Shaping a nanobody against a Caulobacter NTF2 family protein

The target, a nuclear transport factor 2 family protein from an unclassified Caulobacter, offers a site where greasy side chains lie among charged groups and a proline-containing loop. A binder must cover the nonpolar surface without stranding polar groups that water would otherwise satisfy. All structures and binding effects here come from computation, not experiment.

Target sequence: MTLCLPEFIHRYFAAEAAGNSAELAATFAPDGAVRDEGRDIRGAAAIAAWIDAAKARYGNTTEPLRTFEAGGRIHVIARVTGNFPGSPIELDHRFTQSRLGITSLEIG

Starting nanobody: QVQLVESGGGLVQAGGSLRLSCAASGFTISGATLAWYRQAPGKEREWVAAIIDGWGKIKYADSVKGRFTISRDNAKNTVYLQMNSLKPEDTAVYYCYVQDTGEYWGQGTQVTVSA

Predicted structure:
Amino acid sequence: MTLCLPEFIHRYFAAEAAGNSAELAATFAPDGAVRDEGRDIRGAAAIAAWIDAAKARYGNTTEPLRTFEAGGRIHVIARVTGNFPGSPIELDHRFTQSRLGITSLEIG
Amino acid sequence: QVQLVESGGGLVQAGGSLRLSCAASGFTISGATLAWYRQAPGKEREWVAAIIDGWGKIKYADSVKGRFTISRDNAKNTVYLQMNSLKPEDTAVYYCYVQDTGEYWGQGTQVTVSA
């Protein structure tokens, strides 16, 4: 069943599913960042490298399950399946966005 | 040479506690995904707890949630499993698992929980 997601977030998950890290990075606004372990990953090349590294490490796939808004963020709870202990797990993908794209993403 | 050495297993009565340790050598655990698995006689090895690198996630199997706690001490290069409120169903060989550039397993430590 397809979730109703904002267009940039929908494109994010579609690109992730297609293995297209360049298109995934393009869903971010110019000032957009991925927040990973307390660090900000900014810029299309760095964001593409970030998702490529995760996929190389775990071979993970992501299935959005449900969405809600809280704390000024759009939450997408997704089942992440991959080569890691305890797979599959549900991870909260917490987004903010602007008219130019995704401004922040934190997964946890 | 990468080595994982588990210790802390033994015989304990139901309701008791044990703390398992897994000392790593030959690499550092600070950037690795860490886990404990267990295998009871006649059963497949099952995942128990993990610290998953990259997402800052600590996760437990439903059967141990609230009773077991996985932790790490990077200074001692050691992974721990605190097991409280032990049940006979927890009887198994417990294995330390580390994933970084490769996958590594310890030799296992026996935990036996008597009724």

Numbering is sequential along each chain, not by an antibody scheme. Each design mutates the binder and is compared with the parent, the best design up to that point.

Design 1. Once A32K is made, the binder is predicted to grip about as tightly as the parent. In CDR1, alanine only grazes target R57, and lysine finds no lasting partner. The parent stays.

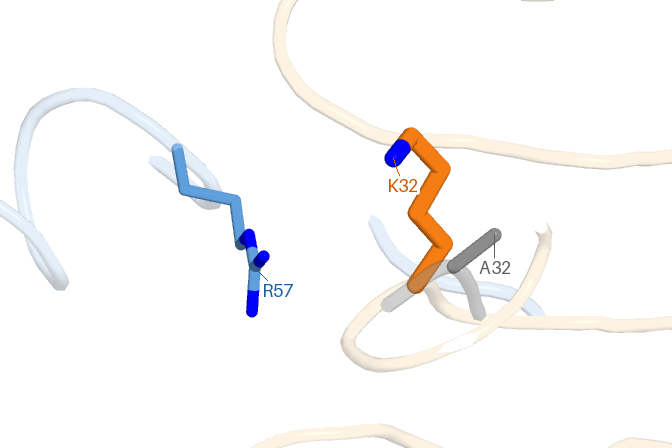
A32K near target R57, with the old side chain gray, the new one orange and target residues blue. These views use one predicted model apiece and draw its polar contacts as dashes; only those that persist from model to model count as bonds in the text.

Design 2. Versus the parent, the Q99W variant is predicted to be a far weaker binder. The CDR3 glutamine rests against target Y58 and hydrogen-bonds to the backbone of N83. Tryptophan yields no reliable model of the complex, perhaps because its rigid ring cannot fit there.

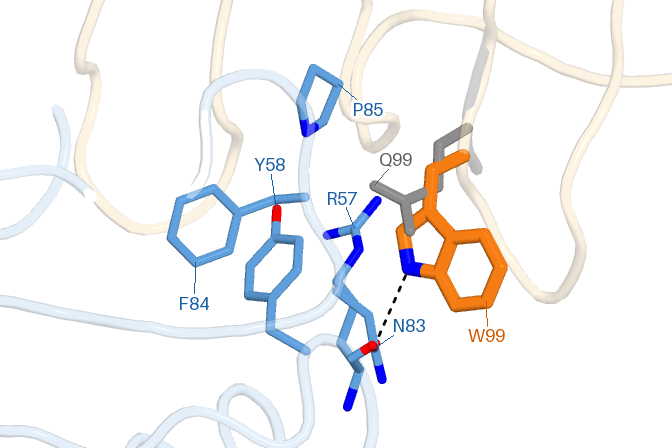
Q99W with target R57, Y58, N83, F84 and P85.

Design 3. Carrying T33R, the modelled complex appears less stable than the parent. This CDR1 threonine hydrogen-bonds to target Y58 and touches P85. Arginine forms a salt bridge with target E37 and reaches F84, but the Y58 bond goes, as does the bond from the binder's G31 backbone to target R57. The gains apparently do not cover these losses.

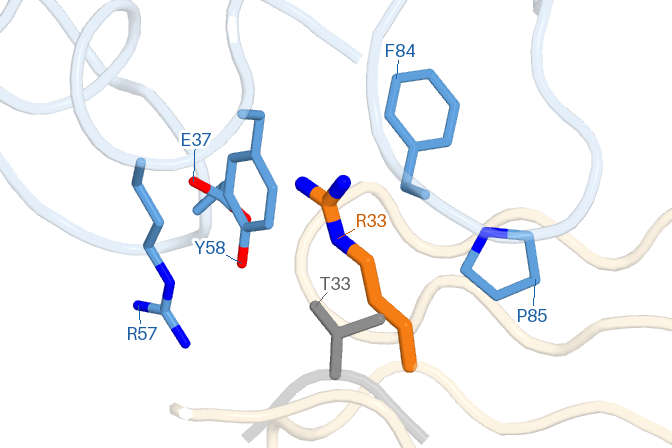
T33R with target E37, R57, Y58, F84 and P85.

Design 4. With T33P, the binder is expected to hold the target more loosely. Proline lies against target Y58 and P85, but its side chain cannot hydrogen-bond, and binder K59 also loses its bond to target G86. Like arginine, it gives up the Y58 bond, which suggests that this interaction matters.

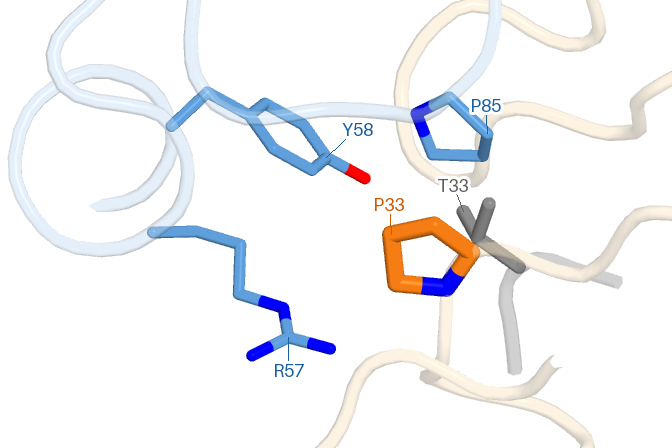
T33P with target R57, Y58 and P85.

Design 5. The G56L variant is predicted to be a weaker binder than the parent. The backbone of this CDR2 glycine hydrogen-bonds to target E37, whereas leucine merely brushes G38. Binder I52 and W55 also lose touch with target I89, so leucine may disturb the loop while burying little itself.

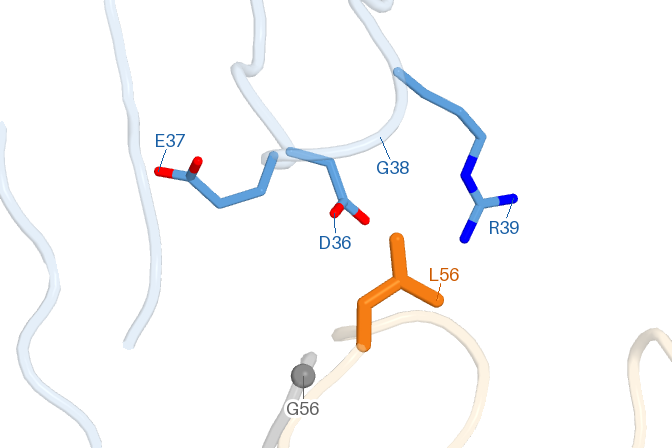
G56L with target D36, E37, G38 and R39.

Design 6. With D53T, the predicted complex appears as stable as the parent, which is kept. The CDR2 aspartate forms a salt bridge with target R57 but sits near the like-charged E37. Threonine removes both attraction and repulsion, which may cancel, and retains the backbone bond to target Y58.

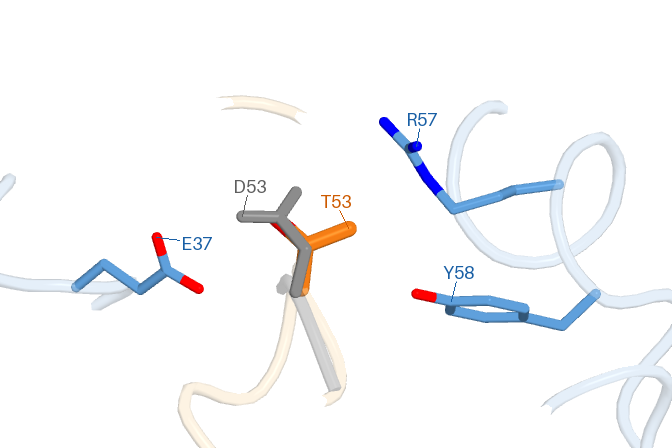
D53T with target E37, R57 and Y58.

Design 7. Once G54F is made, the binder is predicted to grip more tightly, and this design becomes the parent. Glycine in CDR2 hardly reaches target D36 and E37, while phenylalanine settles against the helical residues W50, A53, A54 and Y58. Covering this nonpolar patch seems to outweigh binder D53's loss of its backbone bond to Y58.

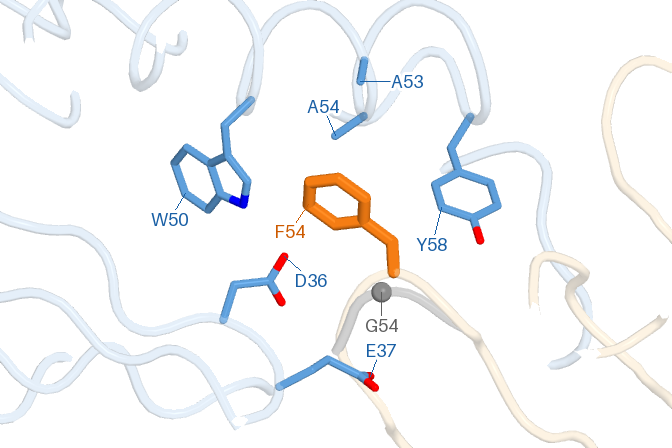
G54F with target D36, E37, W50, A53, A54 and Y58.

Design 8. Versus the parent, T33L/K59Q is expected to be the weaker binder. Leucine touches target Y58, F84 and P85 but cannot hydrogen-bond to Y58. In CDR2, glutamine stays against target I89 yet lacks lysine's bonds to the G86 and P88 backbone. The salt bridge from binder D53 to target R57 also disappears, and either mutation could be responsible for the decline.

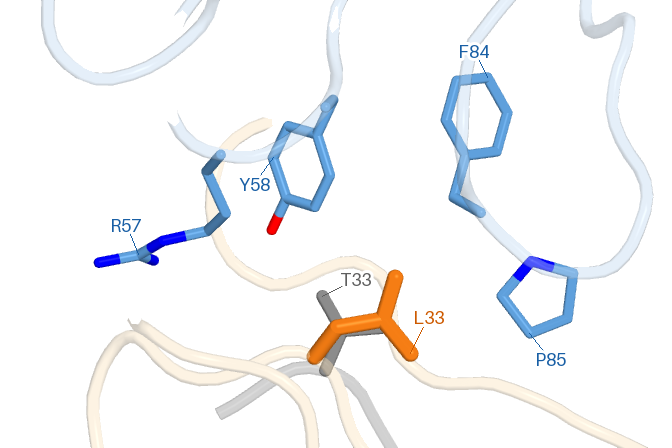
T33L with target R57, Y58, F84 and P85.

Design 9. Carrying F54Y/Y97W, the modelled complex appears much less stable. Tyrosine 54 gains a hydrogen bond to target W50 but loses A53, while tryptophan in CDR3 touches P85 as the old tyrosine does. Binder Q99 loses its hold on target Y58 and N83, possibly displaced by the larger ring nearby, though this pair cannot separate the causes.

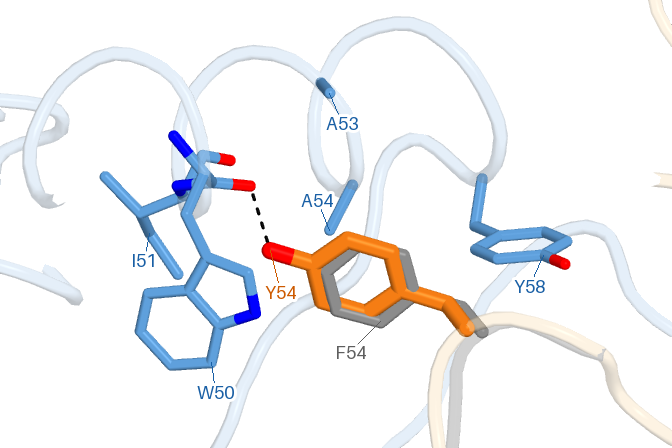
F54Y with target W50, I51, A53, A54 and Y58.

Design 10. When A32K is made in the parent containing F54, the predicted grip is about unchanged. Lysine again replaces a glancing contact with target R57 and finds nothing steady, so it is not kept.

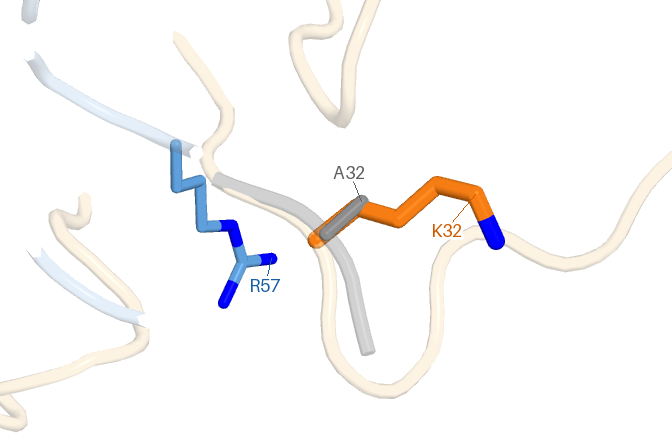
A32K near target R57.

Design 11. F54Y alone is predicted to give a weaker binder than the parent. The hydroxyl allows hydrogen bonding to target W50, including its backbone, but contact with A53 is lost, as is that between binder Y37 and target P85. The patch seems to prefer a wholly nonpolar ring. The drop is smaller than in design 9, suggesting that Y97W adds a cost there.

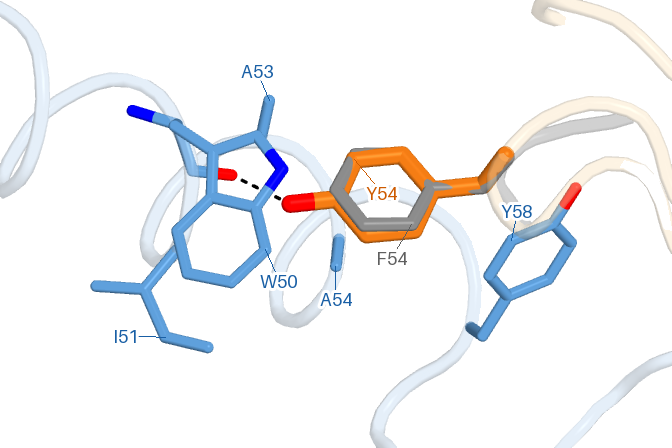
F54Y with target W50, I51, A53, A54 and Y58.

Design 12. With I52V/F54L, the computed complex appears far less stable. In CDR2, valine keeps target F84 but no longer reaches I89, and leucine keeps A54 and Y58 but loses W50 and A53. Binder W55 also leaves target Y58. Both side chains remain hydrophobic but shrink, so together they probably underfill the interface.

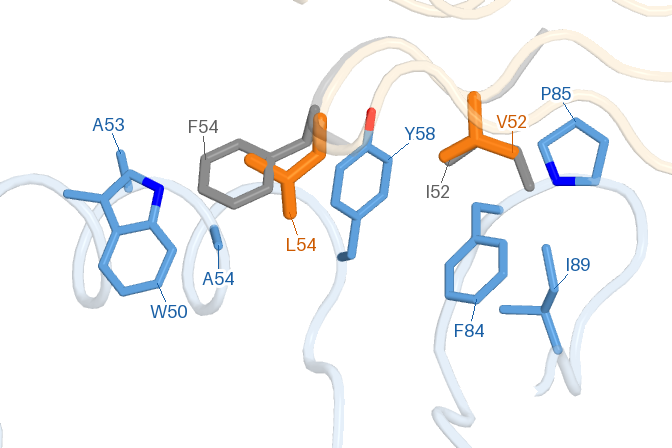
I52V/F54L with target W50, A53, A54, Y58, F84, P85 and I89.

Design 13. Once T33P/Y97P is made, the binder is expected to grip far more loosely. No dependable binding arrangement emerges to replace the parent's contacts with target Y58 and P85. T33P is already unfavorable in design 4, and proline at 97 may further distort the base of CDR3.

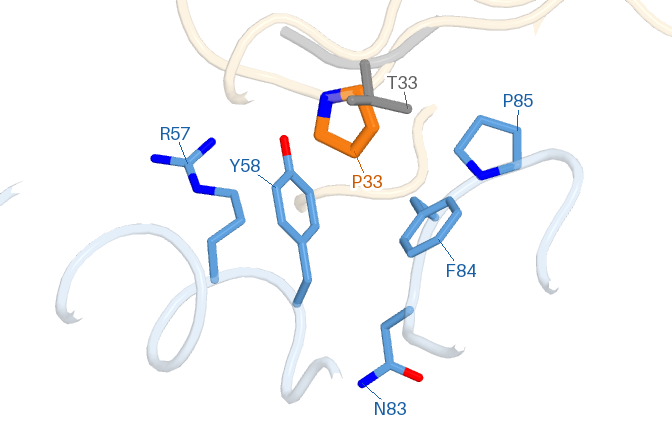
T33P with target R57, Y58, N83, F84 and P85.

Design 14. Versus the parent, S30R/G56N is predicted to be the stronger binder, and both mutations are carried forward. Neither serine nor arginine at CDR1 position 30 holds a steady contact, and asparagine only skims target E37, giving up glycine's backbone bond. The contacts do not explain the gain, and neither mutation can be credited alone.

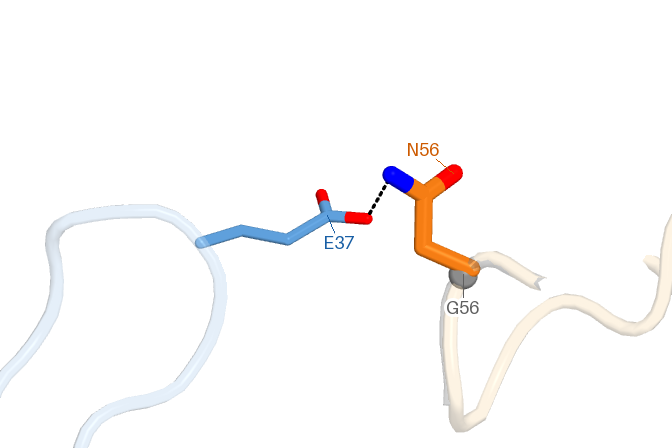
G56N near target E37.

Design 15. Carrying A32K/T33D, the modelled complex appears more stable, and this becomes the parent. Lysine, like alanine, only grazes target R57. Aspartate keeps the Y58 hydrogen bond and P85 contact while adding a salt bridge to R57. Since A32K alone makes little difference in earlier parents, T33D is the likelier source of the gain, although it is not tested separately.

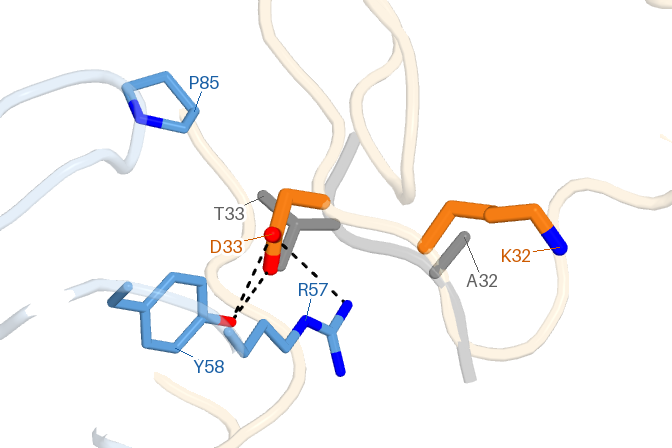
A32K/T33D with target R57, Y58 and P85.

Design 16. With G31Y/Y97K, the binder is predicted to hold about as tightly as the parent, which stays. Position 31 bonds to target R57 through its backbone, so tyrosine preserves that link. Lysine 97 loses the P85 contact, suggesting that it is dispensable, unless the two mutations offset each other.

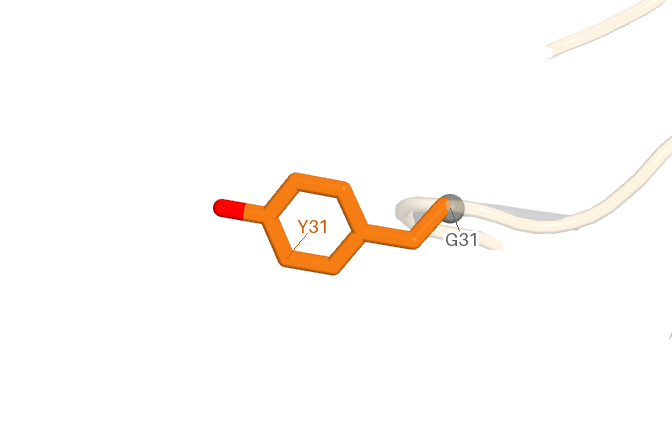
Close-up of G31Y, with no target residue near enough to be drawn.

Design 17. The F54R variant is expected to be a weaker binder than the parent. Arginine still lies along target W50, A54 and Y58 and adds a hydrogen bond to the W50 backbone, but it loses A53, and binder W55 loses target N60. As with tyrosine, a polar group seems a poor trade for nonpolar coverage.

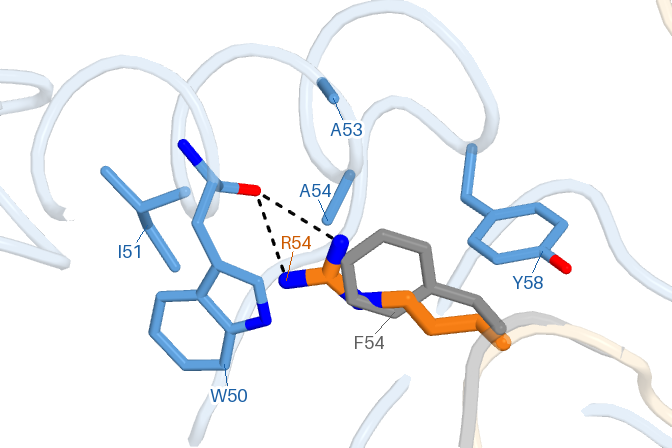
F54R with target W50, I51, A53, A54 and Y58.

The best overall is design 15, carrying S30R/A32K/T33D/G54F/G56N. It is predicted to bind far better than the starting nanobody, with a confidently modelled interface.

Final sequence: QVQLVESGGGLVQAGGSLRLSCAASGFTIRGKDLAWYRQAPGKEREWVAAIIDFWNKIKYADSVKGRFTISRDNAKNTVYLQMNSLKPEDTAVYYCYVQDTGEYWGQGTQVTVSA

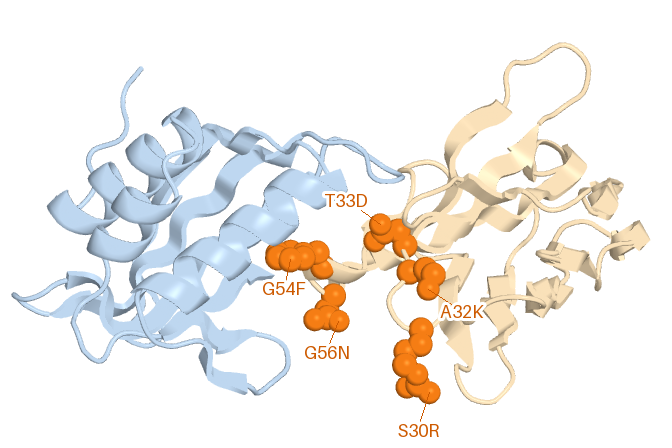
The whole final complex, with the target pale blue, the binder pale orange and side chains that differ from the start as orange spheres.

For this target, the predictions favor a hydrophobic CDR2 center with well-placed polar groups around it. Binder position 54 does best as phenylalanine, covering target W50, A53, A54 and Y58. Beside it, binder W55, never varied, lies among target Y58, N60, V80, F84, L91 and I107, while I52 meets F84. Position 33 favors a short side chain that hydrogen-bonds to target Y58, with aspartate also pairing with R57. Binder Q99 and K59 bond to the backbone of the target loop from N83 to P88, while binder A35, W47 and A50 surround its P85.

The predictions argue against tyrosine or arginine at 54, shrinking 52 and 54 together, giving up the Y58 bond at 33, leucine at 56 and tryptophan at 99. An added hydrogen bond or salt bridge is not enough here when it displaces a fit that already suits the surface.